Scientist: The target is a bacterial DUF86 domain-containing protein: MSENSFLAKIDFILEMIENIELIVNRHKGIVETLEDIEGQMAVLMAISQIGETLKKLDDTLIEEYDLKEDKEGAYYTRNYIVHDYEGVDLGFIENILREYLPNLKNKILKIKSDF

The starting binder is a nanobody: EVQLVESGGGLVQPGGSLRLSCAASGFTLESKNIIHWVRRAPGKGEELVARLFLGLKVTYYADSVKGRFTISADISKNTAYLQMNSLRVEDTAVYYCARLDMSDSGSGPRGYLDHWGQGTLVTVSS

Folding the sequences together gives this model.
Amino acid sequence: MSENSFLAKIDFILEMIENIELIVNRHKGIVETLEDIEGQMAVLMAISQIGETLKKLDDTLIEEYDLKEDKEGAYYTRNYIVHDYEGVDLGFIENILREYLPNLKNKILKIKSDF
Amino acid sequence: EVQLVESGGGLVQPGGSLRLSCAASGFTLESKNIIHWVRRAPGKGEELVARLFLGLKVTYYADSVKGRFTISADISKNTAYLQMNSLRVEDTAVYYCARLDMSDSGSGPRGYLDHWGQGTLVTVSS
């Protein structure tokens, strides 16, 4: 029961990561994406959905798969975007996309391979 | 009371190194915090030198310091650091540590930096 709900959330997170990658590739780069209002809005929404979905993961499975930092950090990022949207530092978002998102994707793919 | 206290500044020759410390009190450094090192050189405005988001361990460095400076934190000591290597005369400035607490999304518009230390002077001179 909880494994099926967990996998659905993991699949959703992966879908959001892949959507970001598609949008970034379409714009030929992260900076170009964030400078385009449609790309910016789509990426910020996807990041927010990743953070919300990580927050909903079962704590036992969070610990098992070493996702505690991901859950907390990504949810704080989602809160930042939602509550301070006009003041969002896009340089910070670029750092998330460039330095963090690939690491999360690798972790998610590894988790999926166990099922 | 939330406080940030910088230390480790001083006079150093070009090519030298310094480590700045930012000791936090009144709060615990944790995943919701973003720590910034900002500098102000004589006659210039503020420049963001480095930023560390503790939650995802994501860092930013200004192009002027990339490869020479390293931001870090030691949670057990409630302290953030800026390791400055290969110092140049243009690095001369007062260095400030500042915090953004991401859980305080309503603390003024655009998540402005809400707590600052008093600064520590770094002078790079022959």

How does it sit?

Colleague: It lies against a mostly helical surface. With each chain numbered sequentially, not by an antibody scheme, CDR1 residue S31 hydrogen-bonds to target E72, while S31 and K32 rest on target Y76 and I34 on target F92. In CDR2, R51 and K57 form salt bridges with target D89 and E69, respectively, and F53, L56 and V58 cover target G73, F92, N95, I96 and Y100. From CDR3, M102 meets three target aromatics, Y76, Y80 and F92. All structures and outcomes here are computed, with nothing measured in a lab. Each mutant is built on and compared with the baseline, the best design so far.

Scientist: What does M102F+P109G do? M102 sits on that aromatic cluster, and P109 has no stable contact.

Colleague: It ranks far worse, with no reliable pose to show why.

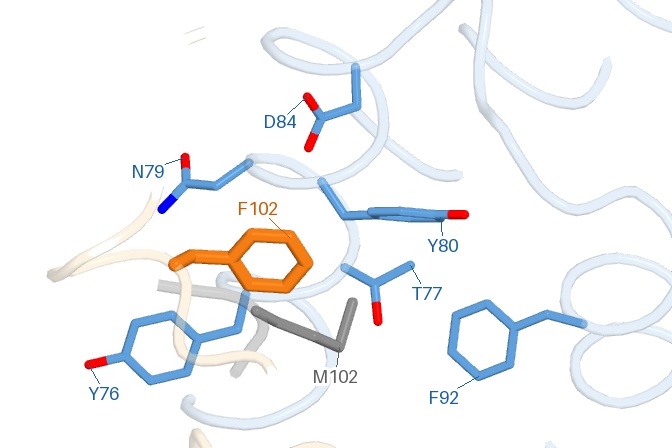
M102F near target Y76, Y80 and F92, with the old side chain gray, the new one orange and target residues blue. Throughout, dashed lines are the polar contacts of just the one model drawn; only those that persist from model to model count as bonds in the text.

Scientist: And M102V+S105V? Besides the aromatic contact, this alters a serine that grazes target N79 and H83.

Colleague: Predicted binding is much worse, and the placement is uncertain. Valine may be too short for the cluster, but either replacement could be responsible.

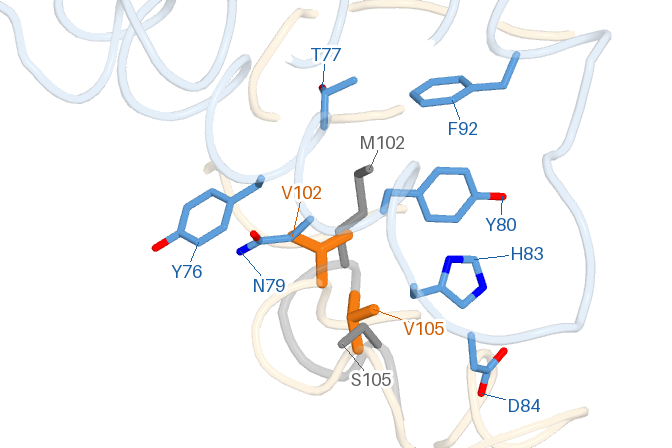
M102V+S105V with target Y76, N79, Y80, H83 and F92.

Scientist: What about V58K+G111R? V58 leans on target N95, while G111 has no consistent partner.

Colleague: That mutant ranks far worse and cannot be placed with confidence. Two long, positive side chains may be hard to accommodate.

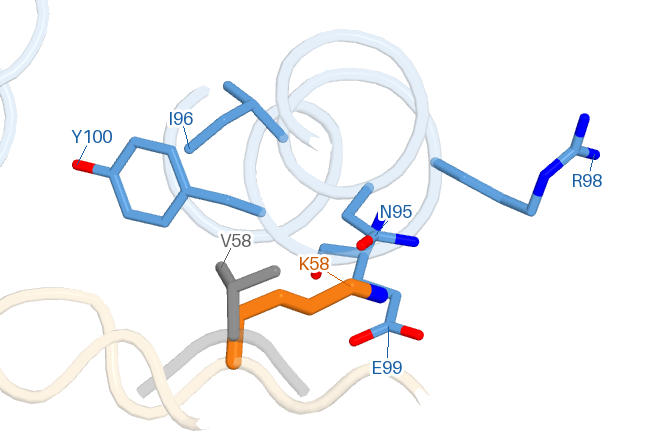
V58K laid onto the earlier design's pose, near target N95, R98 and E99.

Scientist: Suppose we take L100G+M102F+P109G. Of those three, only M102 holds the target steadily.

Colleague: It ranks worse, and without a dependable pose the contacts offer no explanation.

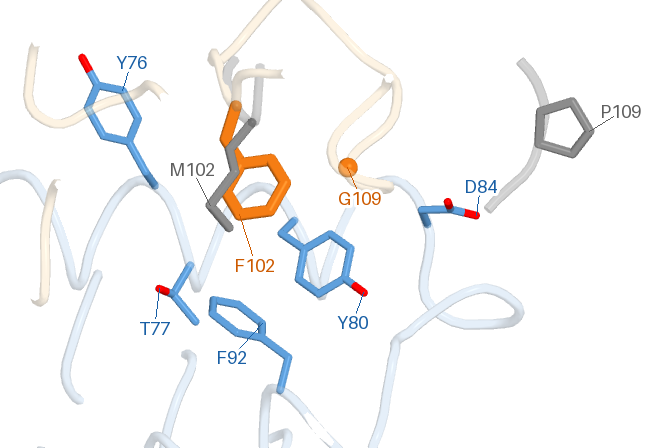
M102F+P109G beside target Y76, Y80, D84 and F92.

Scientist: How does M102F fare alone against the aromatic cluster?

Colleague: It is predicted to bind far worse, with no clear binding geometry. Perhaps the starting loops accommodate flexible methionine more easily than a rigid ring.

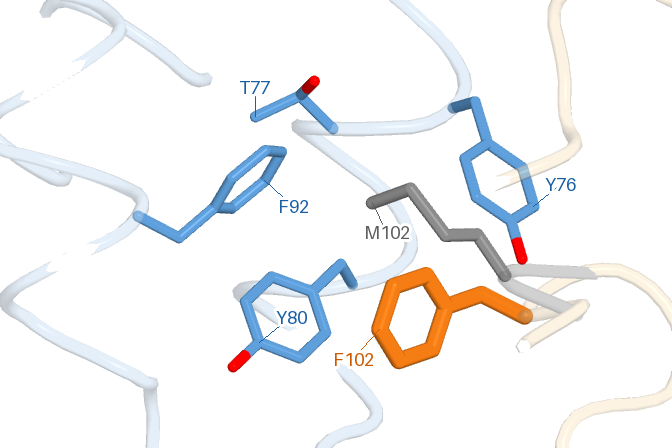
M102F with target Y76, T77, Y80 and F92.

Scientist: Take N33F+M102L+S105A. N33 has no lasting contact, M102 is on the cluster, and S105 skims target N79 and H83.

Colleague: The ranking is about the same, so the start remains the baseline. L102 keeps target Y76 and Y80 but loses F92, A105 brushes target Y80 and D84, and F33 finds no regular partner. Leucine seems a passable substitute for methionine in this combination.

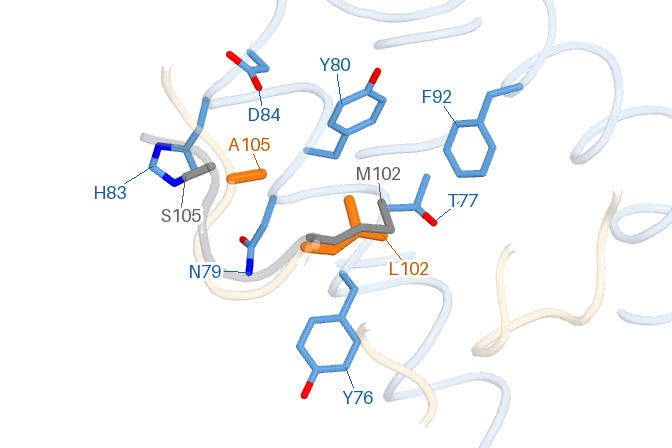
M102L+S105A near target Y76, Y80, D84 and F92.

Scientist: What happens with E30D+N33F? Neither of these CDR1 residues holds on to the target.

Colleague: This ranks better and becomes the baseline. The new residues also lack stable contacts, but in CDR3, D104 gains a hydrogen bond to target N79, and the R110 backbone gains one to target D84. The effect is probably indirect, through how the loops settle, and neither replacement can take sole credit.

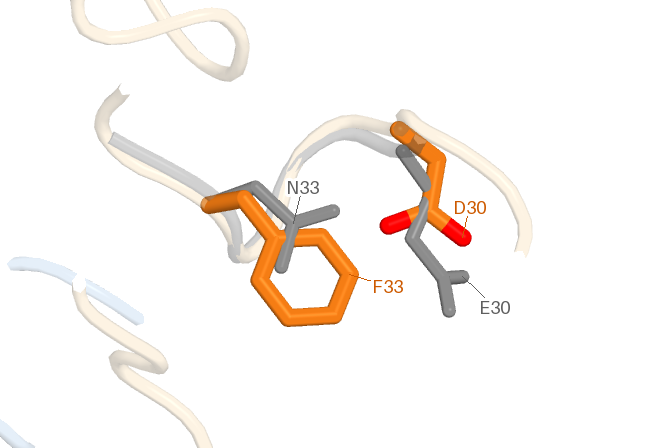
E30D+N33F, with no target residue close enough to draw.

Scientist: On that baseline, what does L100G+M102F+P109G do? L100 now grazes target Y80, P109 grazes target D84, and M102 remains on the cluster.

Colleague: Here it is predicted to bind better, and all three carry forward. F102 covers the same aromatics and adds a backbone hydrogen bond to target N79. G100 has no firm contact, and G109 still brushes target D84. Binder Y112 now rests on target Y80 and hydrogen-bonds to target D89, though binder T59 loses a backbone bond to target E99. The same replacements hurt the starting design, so their value depends on E30D+N33F, which may help CDR3 seat the ring.

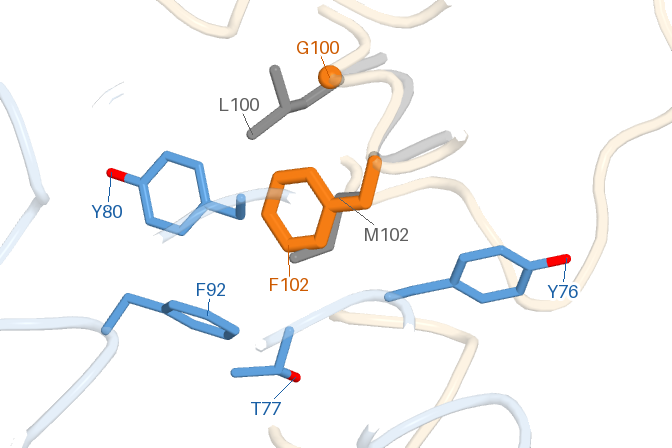
L100G+M102F beside target Y76, Y80 and F92.

Scientist: And K32A, where the lysine lies against target Y76?

Colleague: It ranks better and is kept. Alanine still touches that tyrosine, while the binder's G106 backbone hydrogen-bonds to target H83 and its R110 backbone to the backbone of target G87. A smaller side chain may let the loops shift.

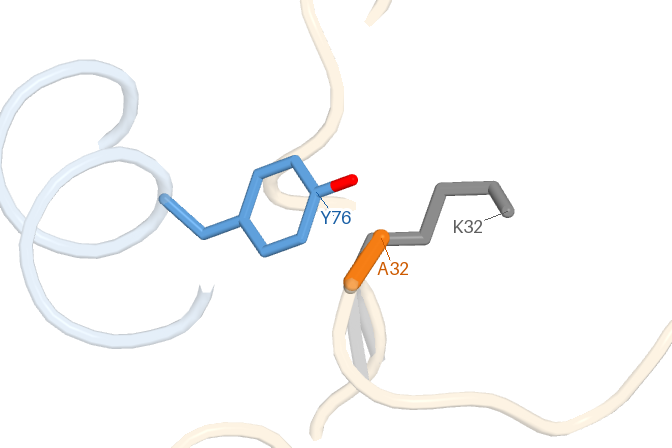
K32A next to target Y76.

Scientist: How about F102I+D104R? F102 has the cluster and its bond to target N79, and D104 hydrogen-bonds to target Y75 and N79.

Colleague: The pair ranks far worse. I102 retains target Y76 and Y80 but loses F92 and N79, and R104 has no settled partner. Binder R51 leaves target F92, and the backbone bonds to target H83 and G87 disappear. New contacts from binder S103, S105 and G106 apparently cannot make up for these losses.

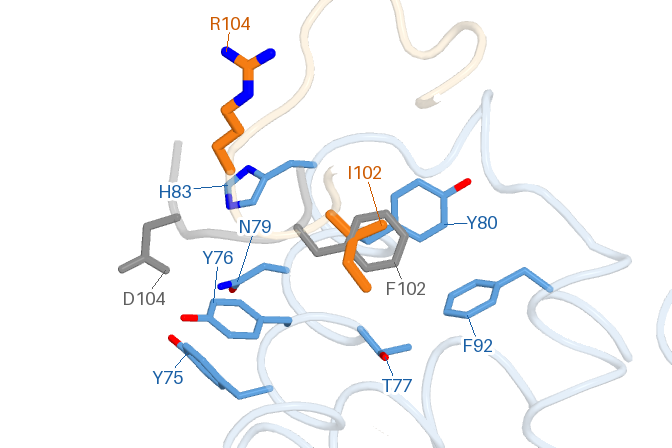
F102I+D104R with target Y75, Y76, N79, Y80 and F92.

Scientist: What of G55L+V58Q? G55 lightly meets target E69 and G73, and V58 rests on target N95.

Colleague: Binding is predicted to be much worse, with no trustworthy pose. Leucine might crowd a tight turn, and both mutants that put a polar residue at binder position 58 fare badly, though neither isolates it.

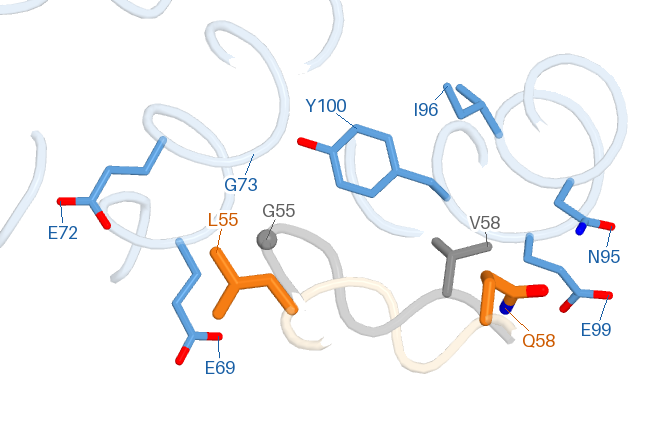
G55L+V58Q near target E69, G73, N95 and E99.

Scientist: Consider A32K+F102M+G109P. A32 touches target Y76, F102 has the cluster and target N79, and G109 skims target Y80, D84, G87 and V88.

Colleague: It ranks far worse. K32 and M102 keep the aromatic contacts, but P109 has no stable contact, and backbone bonds to target N79, H83 and G87 are lost. Proline's restricted backbone may disfavor this loop shape, although the replacements cannot be separated.

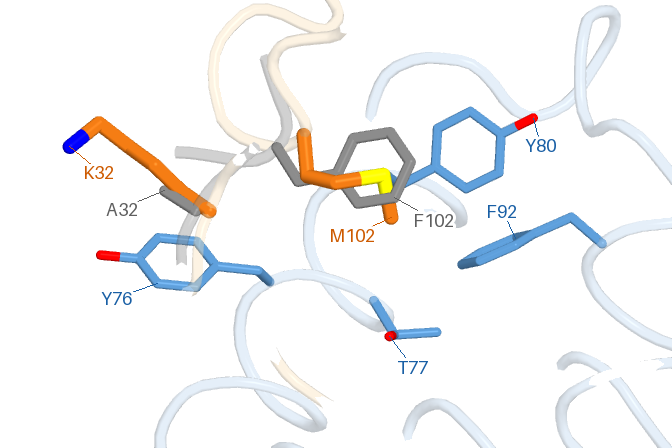
A32K+F102M beside target Y76, Y80 and F92.

Scientist: And A32K+G111D? A32 is on target Y76, while G111 has no regular partner.

Colleague: This one ranks better, making it the baseline. K32 stays on the tyrosine and D111 makes no steady contact, but neighboring Y112 now also presses against target D89. Since alanine outranked lysine earlier, aspartate plausibly helps by shaping CDR3, but it is not tested alone.

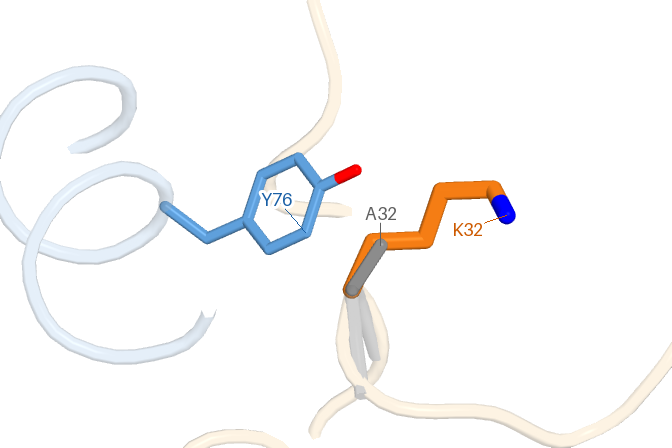
A32K next to target Y76.

Scientist: What does G109R+R110K do? The G109 backbone hydrogen-bonds to target Y80, and the R110 backbone to that of target G87.

Colleague: It is predicted to bind worse. Both bonds vanish, leaving R109 against target D84 and K110 just brushing it, while binder V58 gains contact with target Y100. Glycine may permit a backbone shape that arginine adopts less readily.

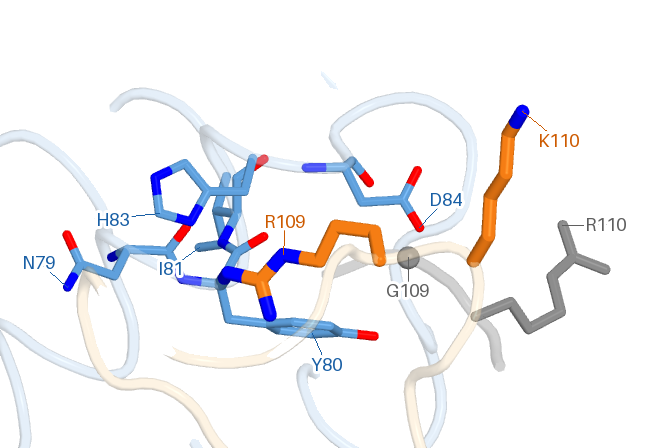
G109R+R110K, with the old binder laid onto the new pose, near target Y80, H83 and D84.

Scientist: How about S31V+R51N? S31 hydrogen-bonds to target E72, and R51 lies on target F92 while bonding to target N95.

Colleague: That ranks far worse. V31 touches target E72 and Y76 but has no hydroxyl for the bond, and N51 loses steady contact, probably because it is too short. Either loss could matter.

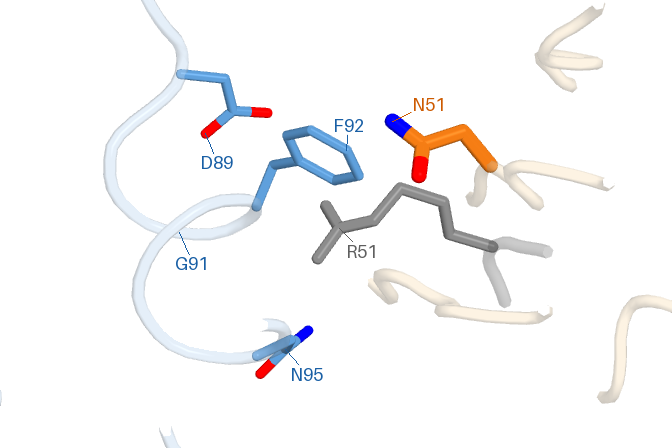
R51N with target D89, G91, F92 and N95.

Scientist: And F102T, replacing the residue that spans the cluster and bonds to target N79?

Colleague: Predicted binding is far worse, and no convincing pose emerges. Small, polar threonine probably cannot cover that aromatic surface.

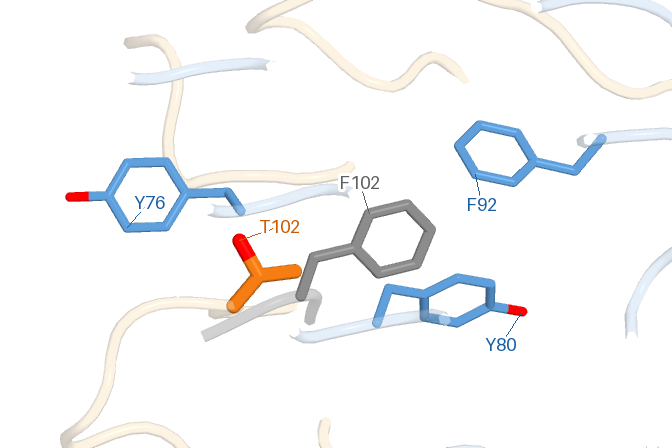
F102T near target Y76, Y80 and F92.

Scientist: Which design comes out best overall?

Colleague: The one carrying E30D+N33F+L100G+M102F+P109G+G111D, which ranks far better than the start and has a confidently predicted interface: EVQLVESGGGLVQPGGSLRLSCAASGFTLDSKFIIHWVRRAPGKGEELVARLFLGLKVTYYADSVKGRFTISADISKNTAYLQMNSLRVEDTAVYYCARGDFSDSGSGGRDYLDHWGQGTLVTVSS

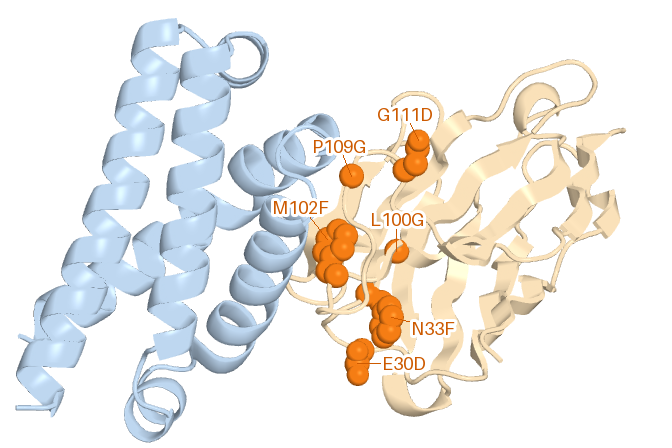
The whole final complex, with the target pale blue, the binder pale orange and side chains that differ from the start as orange spheres.

Scientist: So what does this target want from a binder?

Colleague: The predictions favor a large hydrophobic residue at binder position 102, against target Y76, Y80 and F92. Phenylalanine serves best, but only alongside D30, F33 and the glycines at 100 and 109. Around it, they favor CDR3 hydrogen bonds from D104 to target N79 and H83, from the G109 and R110 backbones to target Y80 and G87, and from Y112 to target D89. Residues without direct contacts, such as binder D111, may support that shape.

Elsewhere, the favored design keeps a small hydroxyl at 31 for target E72, a long arginine at 51 for target F92 and N95, and a positive charge at 57 for target E69, with hydrophobic packing from binder I34, F53, L56 and V58.

The predictions disfavor threonine at binder position 102. Less certainly, because they come in combinations, they also disfavor valine or isoleucine there, arginine at 104, polar residues at 58, and losing binder S31, R51, G55 or G109.